Biochemist: The target is a core-binding (CB) domain-containing protein from the Bacillus cereus group, possibly just one domain of it: MALLRFMIKDYLEDKELSGLAPRTIQSYGDTLNEFSRWLVAEKEIINIEDITPPVIKSYLLYCSKERGNTVVTRNDKLQHLKTFFRYLEDEDIIGIRSNPTHKLKPAKTDKIIKVYSDEQIK

The starting binder is a nanobody: QVQLQESGGGLVQAGDSLRLSCTTSGSIFSGLSFGWFRQAPGEEREFGASISSLGLTLYADSVKGRFTISRDNAKNTVYLQMNSLKAEDTAVYYCAAIELYAGRREEWYDYWGQGTQVTVSS

Computed backbone of the complex, before any changes:
């Protein structure tokens, strides 16, 4: 059992120790804190293993529709999530097959929307 | 189960310095991140400064260069050194703590002190 809140803290402290710029760490933290709180409030999810690709797609839809995020901002948040889950994968906290972000793609300013928006809505 | 107690507030003149303290009890201090927030009469509470469990600091633009947040893990105490105080710094100052990574958003903080009044006369 891996609690999401503890893993987010471990990840961000790892980036602090490795010398990543404070503003960049803050940007990651803003996304991960928002995601963590949204998961608890809307999905009652607190454990890493309960985070699935559909759950992440729902979060990104929330960012677009409820928070009014631009495509650029939403894609930045997806990238922050991908980087976090890769850290968990690299630390053997999750397996490669358990990374829920692996097949998620940014919604490009292009036409990708036609295909991925249908999946995001589902 | 974290309890926070602020102290060090008071009445000072513009240009003076003042040091606030926030003492914790109940949980392991070294694992927490902290923030100082303030609320002027009739205003919404606003972010002032934060410090991570590893010492990374972040400041609001309005206090940057004048305020310094620090922590002393041996004394379970967080400090806010306020220099060059202005009348606009008049507010109730709140210490807050979080087990996740500290940030600017007050809704992320789990534990709050009762506040200490700082009044700056001109």
């Amino acid at each position: 059992m891996a609690l999401l809140r503890f893993m987010i803290k471990d990840y961000l402290e790892d980036k602090e120790l490795s010398g990543l710029a404070p503003r960049t760490i803050q940007s990651y933290g803003d996304t991960l804190n928002e995601f963590s709180r949204w998961l608890v409030a809307e999905k009652e999810i607190i454990n890493i293993e309960d985070i699935t690709p559909p759950v992440i797609k729902s979060y990104l839809l929330y960012c677009s529709k409820e928070r009014g995020n631009t495509v650029v901002t939403r894609n930045d948040k997806l990238q922050h999530l991908k980087t976090f889950f890769r850290y968990l994968e690299d630390e053997d906290i999750i397996g490669i097959r358990s990374n829920p972000t692996h097949k998620l793609k940014p919604a490009k300013t292009d036409k990708i929307i036609k295909v991925y928006s249908d999946e995001q809505i589902k | 189960q974290v309890q926070l107690q602020e102290s060090g507030g008071g009445l000072v003149q513009a240009g003076d310095s003042l040091r606030l303290s926030c003492t914790t009890s109940g949980s392991i201090f070294s694992g927490l991140s902290f923030g100082w927030f303030r609320q002027a009469p009739g205003e919404e509470r606003e972010f002032g400064a934060s410090i991570s469990s590893l010492g990374l600091t972040l400041y609001a633009d309005s206090v940057k260069g004048r305020f310094t947040i620090s922590r002393d893990n041996a004394k379970n105490t967080v400090y806010l050194q306020m220099n060059s105080l202005k009348a606009e710094d008049t507010a109730v100052y709140y210490c807050a703590a979080i087990e996740l990574y500290a940030g600017r958003r007050e809704e992320w903080y789990d534990y709050w002190g009762q506040g200490t009044q700082v009044t700056v006369s001109s």

Where does it sit?

Structural biologist: Against a helical surface that mixes charged and nonpolar side chains. All structures and binding effects here are computed rather than measured. Numbering runs sequentially along each chain, with no antibody scheme, and each candidate is compared with the best design so far, the baseline.

Biochemist: If we make Arg105Pro in CDR3, do we lose affinity?

Structural biologist: No, predicted affinity is kept, and the baseline stays. Arginine forms a salt bridge with target Glu34 but lies near the target's like-charged Arg67. Losing both may cancel out, though the proline candidate's pose is uncertain.

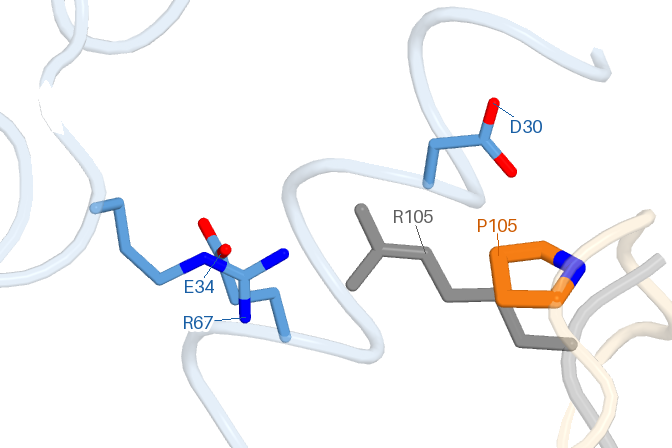
Arg105Pro, with the old side chain gray, the new one orange, and target Asp30, Glu34 and Arg67 blue. These views use one predicted model apiece and draw its polar contacts as dashes; the text goes by what most predictions agree on, which may be fewer bonds.

Biochemist: Rank Leu56Tyr in CDR2 against the baseline: which binds more strongly?

Structural biologist: The baseline, by prediction. Leucine rests against target Glu16 and Pro22, and its backbone hydrogen-bonds to Glu16. Tyrosine cannot be placed reliably; its ring may be too bulky there.

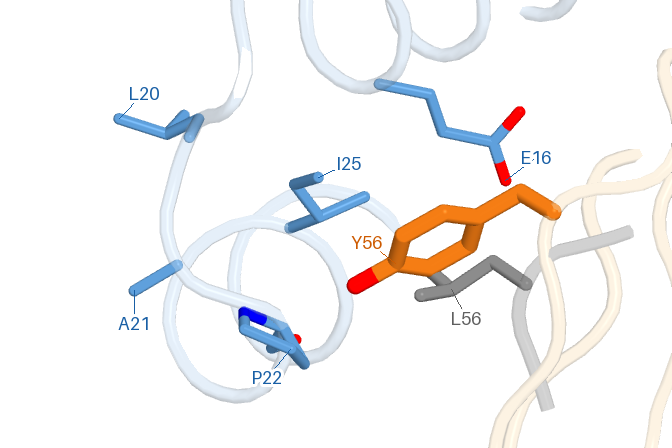
Leu56Tyr beside target Glu16, Pro22 and Ile25.

Biochemist: Can Ser52Lys in CDR2 be regarded as beneficial?

Structural biologist: No, it is predicted to be detrimental. Serine hydrogen-bonds to target Glu16. Lysine offers a complementary charge but yields no dependable pose, so a short side chain may matter more.

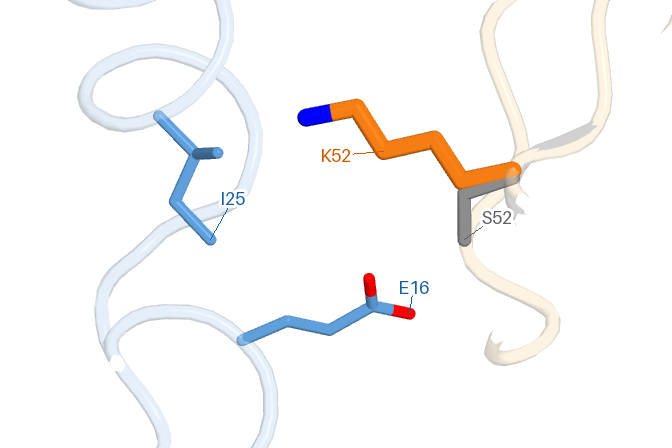
Ser52Lys overlaid on the earlier pose, with target Glu16 and Ile25.

Biochemist: True or false: Trp108Thr in CDR3 would cost some binding.

Structural biologist: False; modelled binding is retained, and the baseline is unchanged. Tryptophan's packing against target Asn33 and Arg37 goes, but the backbone hydrogen bond to Arg37 survives, and binder Arg104 now meets target Gln26. The large ring seems dispensable.

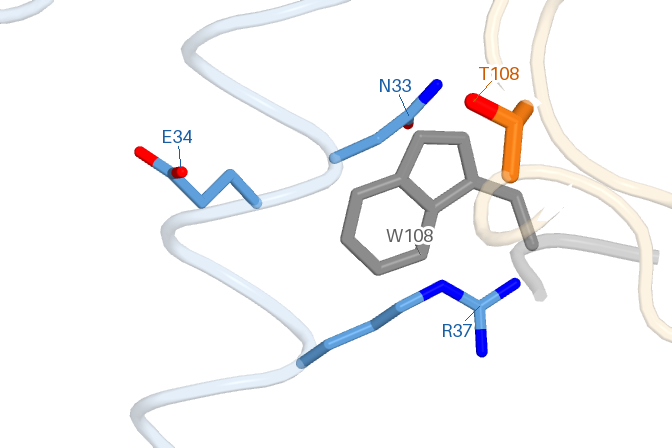
Trp108Thr with target Asn33, Glu34 and Arg37.

Biochemist: Do we lose affinity with Leu100Arg in CDR3?

Structural biologist: Yes, predicted affinity falls. Leucine nestles against target Arg5, Ile8 and Asn33. Arginine's placement is unclear, but it would plausibly trade nonpolar contact for repulsion from Arg5.

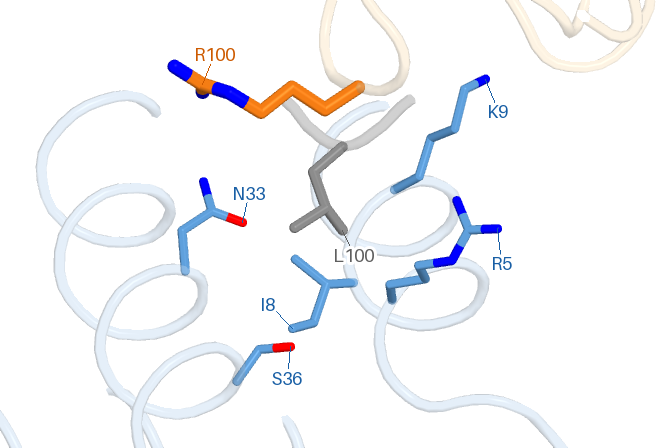
Leu100Arg among target Arg5, Ile8, Lys9 and Asn33.

Biochemist: Which binds more strongly, Leu54Ala in CDR2 or the baseline?

Structural biologist: The baseline is expected to. Leucine covers target Glu13, Glu16 and Leu17. The candidate's pose is unresolved, but alanine is probably too short to reach Leu17 and the glutamates' nonpolar stems.

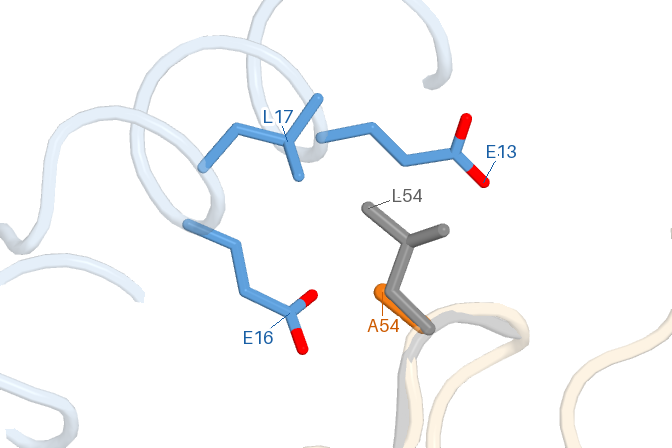
Leu54Ala overlaid on the earlier pose, with target Glu13, Glu16 and Leu17.

Biochemist: Is Gly31Trp in CDR1 beneficial for engaging the target?

Structural biologist: Yes, computed binding improves, and this becomes the baseline. The backbone hydrogen bond to target Lys9 remains, while the new ring lies against target Phe6 and Lys9. It probably buries surface that glycine, lacking a side chain, leaves exposed.

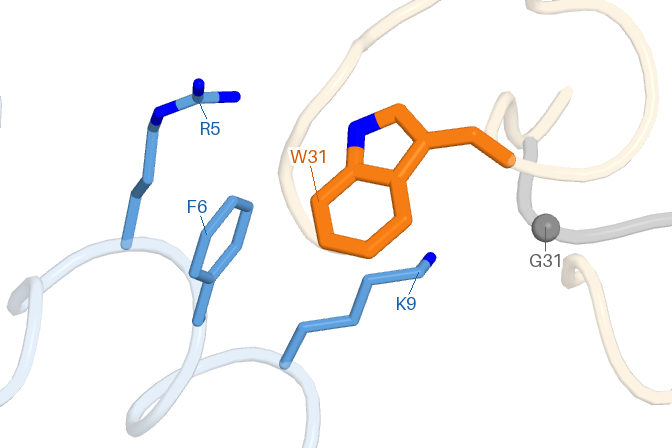
Gly31Trp beside target Arg5, Phe6 and Lys9.

Biochemist: True or false: Trp108Asp would cost some binding.

Structural biologist: False; it gains predicted binding and joins Trp31 in the baseline. Aspartate gives up packing against target Glu34 and Arg37, keeps the Asn33 contact and the backbone bond to Arg37, and adds a salt bridge to Arg37. Since threonine makes no difference here, the charge probably helps.

Elsewhere, binder Arg104 pairs with target Asp30 and binder Tyr101 reaches target Glu13. Binder Leu100 leaves target Asn33, however, and binder Lys64 nears the target's like-charged Arg23.

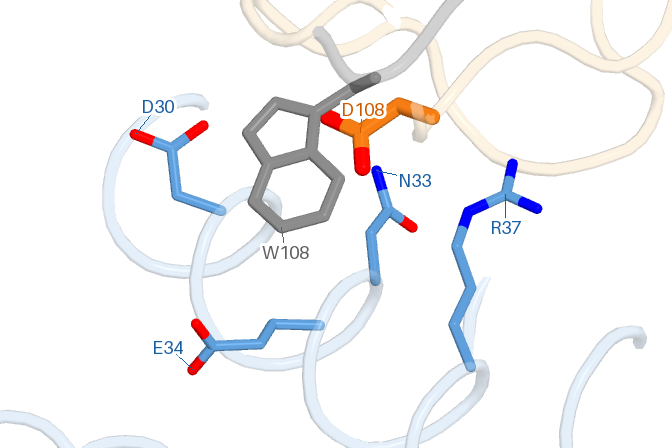
Trp108Asp with target Asp30, Asn33, Glu34 and Arg37.

Biochemist: If we make Tyr101Leu in CDR3, do we lose affinity?

Structural biologist: Yes, predicted affinity falls sharply. Tyrosine contacts target Leu12, Glu13 and Ile25, and hydrogen-bonds to Glu16 and, through its backbone, Asn33. Leucine's pose is uncertain, but nonpolar character alone seems insufficient.

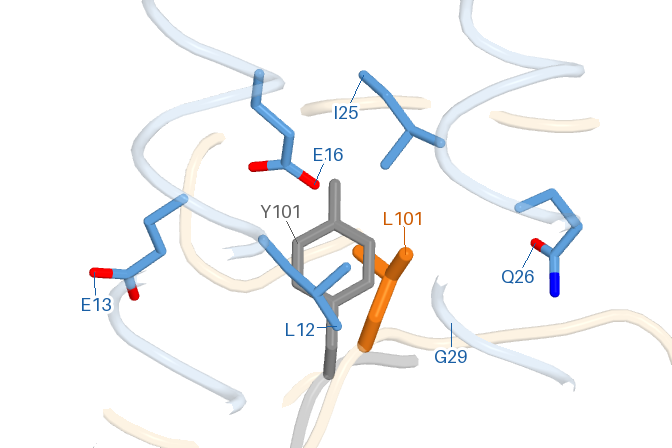
Tyr101Leu among target Leu12, Glu13, Glu16 and Ile25.

Biochemist: How does Leu100Trp rank against the baseline?

Structural biologist: The baseline is predicted to bind far more strongly. Leucine now leans on target Arg5, whereas tryptophan finds no convincing placement. With arginine also unfavorable, space may be limited.

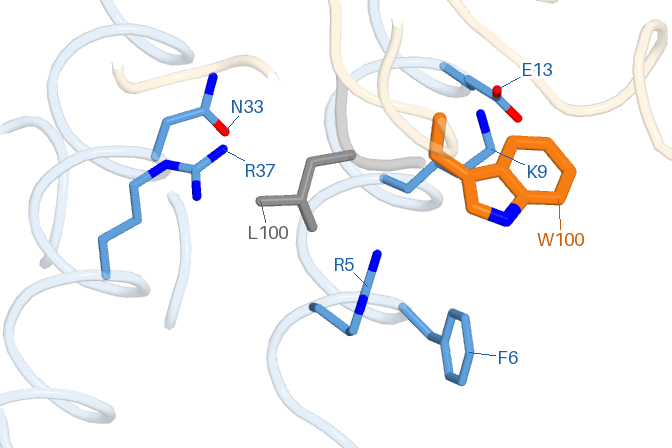
Leu100Trp overlaid on the earlier pose, with target Arg5, Lys9 and Asn33.

Biochemist: Can Arg104Pro in CDR3 be considered beneficial?

Structural biologist: No, modelled binding weakens. Proline preserves contact with target Gln26 but loses the salt bridge to Asp30, a likely cause. Binder Tyr101 also loses target Glu13, and binder Glu107 its backbone bond to target Arg37. New contacts from binder Leu100 and Arg105 apparently do not compensate.

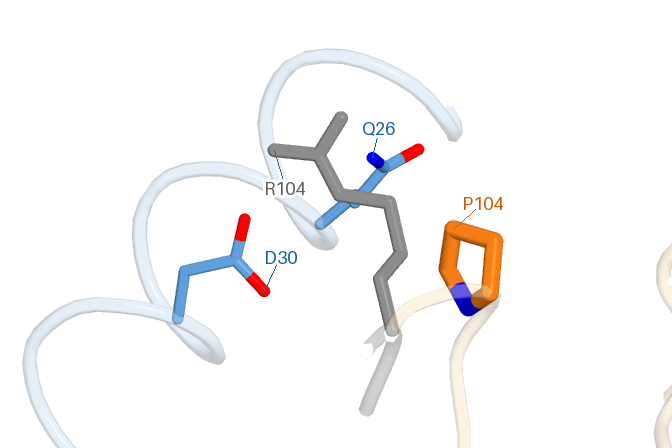
Arg104Pro beside target Gln26 and Asp30.

Biochemist: True or false: Tyr101Ser would cost some binding.

Structural biologist: True, and the predicted loss is large. The pose is unreliable, but serine's hydroxyl probably cannot reach target Glu16, and no ring remains to cover Leu12 and Ile25. Taken with leucine, this suggests the site favors ring and hydroxyl together.

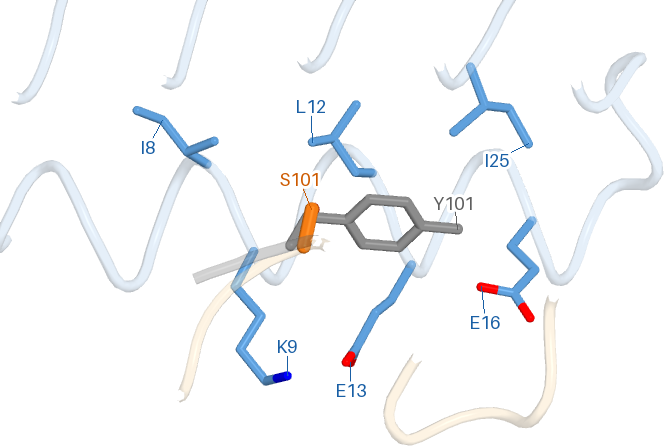
Tyr101Ser overlaid on the earlier pose, with target Leu12, Glu16 and Ile25.

Biochemist: Do we lose affinity with Ser53His in CDR2?

Structural biologist: Yes, computed affinity drops steeply. Serine hydrogen-bonds to target Lys9 and Glu13. Histidine can form such bonds too, but may not fit; its position is undetermined.

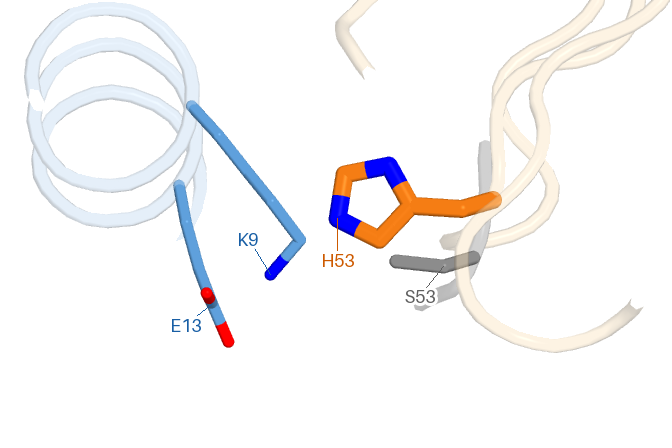
Ser53His beside target Lys9 and Glu13.

Biochemist: Rank Ala102Leu in CDR3 against the baseline.

Structural biologist: The baseline is far stronger in the prediction. Alanine only grazes target Asn33 and leucine has no trustworthy pose, so contacts do not explain this. Extra bulk might disturb the loop.

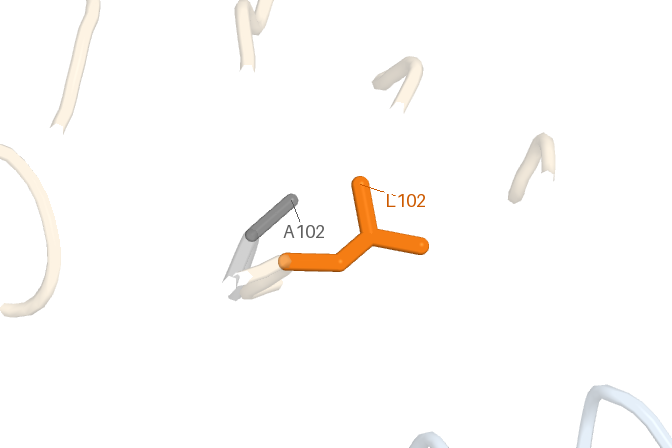
Ala102Leu overlaid on the earlier pose, with no target residue close enough to draw.

Biochemist: Is Tyr109Met in CDR3 a beneficial mutation?

Structural biologist: No, it is expected to weaken binding. Both residues merely brush target Arg37, so the effect may be indirect. Binder Glu107 swaps its backbone bond to Arg37 for a salt bridge with target Arg67, and binder Leu100 regains target Asn33, leaving no clear explanation.

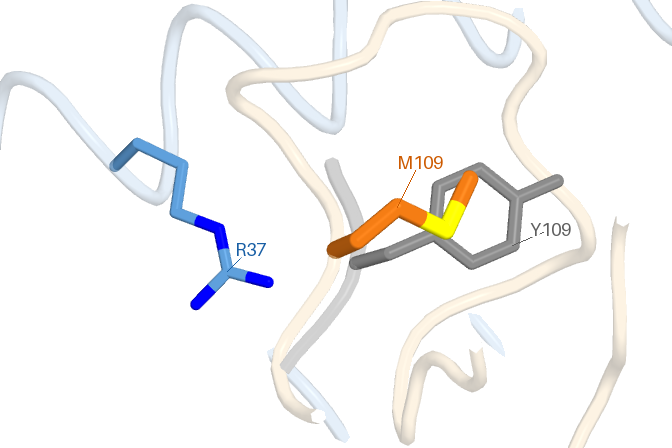
Tyr109Met near target Arg37.

Biochemist: True or false: Leu58Ile in CDR2 would cost some binding.

Structural biologist: False; predicted binding holds, and the baseline keeps leucine. Both isomers touch target Gln26, so moving the branch seems to change little.

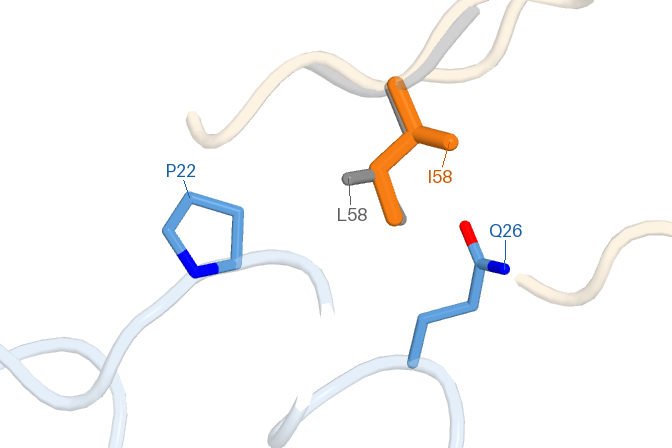
Leu58Ile beside target Pro22 and Gln26.

Biochemist: If we make Leu58Phe, do we lose affinity?

Structural biologist: No, predicted affinity rises greatly, and this becomes the baseline. Phenylalanine keeps target Gln26 and extends to Pro22, which neither leucine nor isoleucine engages. Aromatic rings stack well against proline, which may explain the gain.

The interface also shifts. Binder Glu99 and Leu100 gain backbone bonds to target Lys9, and Leu100 meets target Ile8. Binder Ser53 loses its bond to Lys9, while binder Asp61 and Asp108 lose salt bridges to target Arg23 and Arg37, respectively.

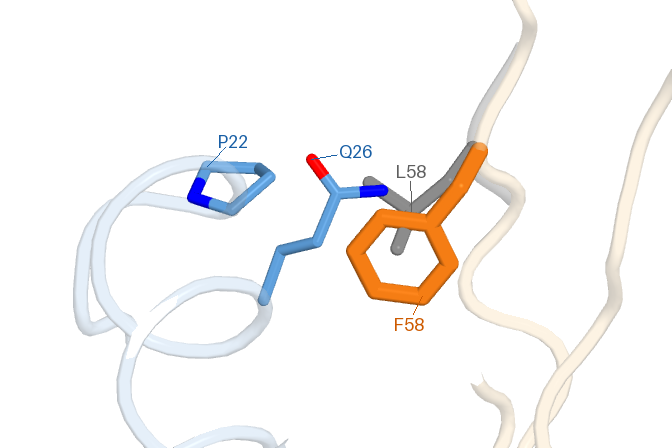
Leu58Phe beside target Pro22 and Gln26.

Biochemist: Which binds more strongly, Ile98Gly in CDR3 or the baseline?

Structural biologist: Neither; they are predicted to be equivalent, so the baseline stands. Isoleucine skims target Asn33 and Arg37, and glycine makes no lasting contact. Binder Leu100 shifts from target Arg5 and Ile8 to Arg37, which binder Arg105 and Glu107 also approach, while binder Glu99 loses its bond to target Lys9. These changes apparently balance.

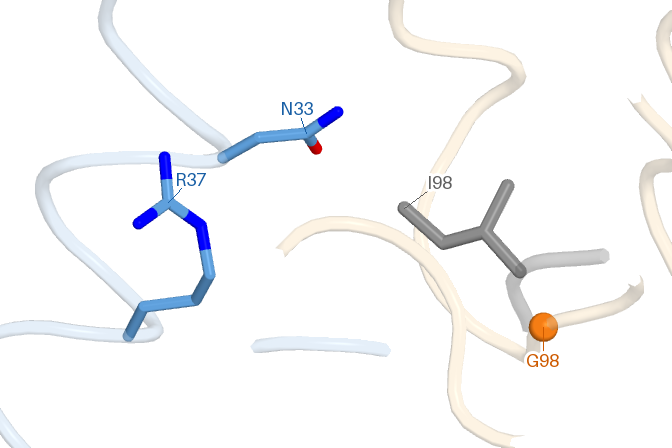
Ile98Gly near target Asn33 and Arg37.

Biochemist: Which design is best overall?

Structural biologist: The one carrying Gly31Trp, Leu58Phe and Trp108Asp, predicted to bind far better than the start, with a confidently modelled interface: QVQLQESGGGLVQAGDSLRLSCTTSGSIFSWLSFGWFRQAPGEEREFGASISSLGLTFYADSVKGRFTISRDNAKNTVYLQMNSLKAEDTAVYYCAAIELYAGRREEDYDYWGQGTQVTVSS

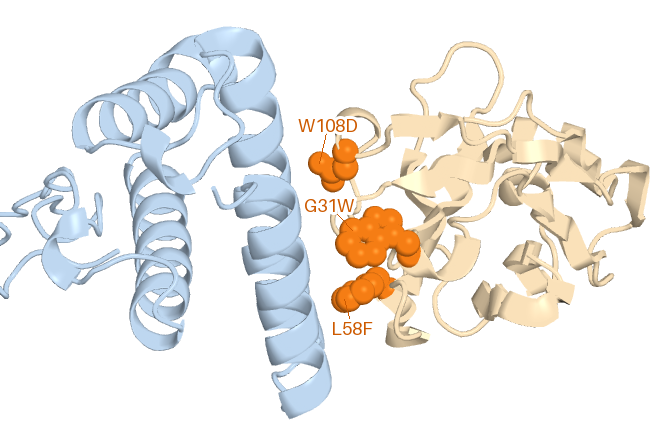
The final complex, with the target pale blue, the binder pale orange, and side chains differing from the start as orange spheres.

Biochemist: So what does this target want from a binder?

Structural biologist: The predictions favor aromatic binder residues: Trp31 against target Phe6 and Lys9, Phe58 against target Pro22 and Gln26, and Tyr101 covering target Leu12 and Ile25 while bonding to Glu16. They also favor leucines at binder positions 54, 56 and 100, and small hydrogen-bonding serines at 52 and 53, facing target Glu16 and Glu13.

Among charges, they favor binder Arg104 opposite target Asp30, and binder Asp108 near target Arg37, although the final model lacks that salt bridge and puts Asp108 close to the like-charged Asp30. Binder positions 98 and 105 tolerate the mutations tried.

The predictions argue against larger side chains at binder positions 52, 53, 56, 100 and 102, against trimming Leu54, and against replacing Arg104, Tyr109 or especially Tyr101.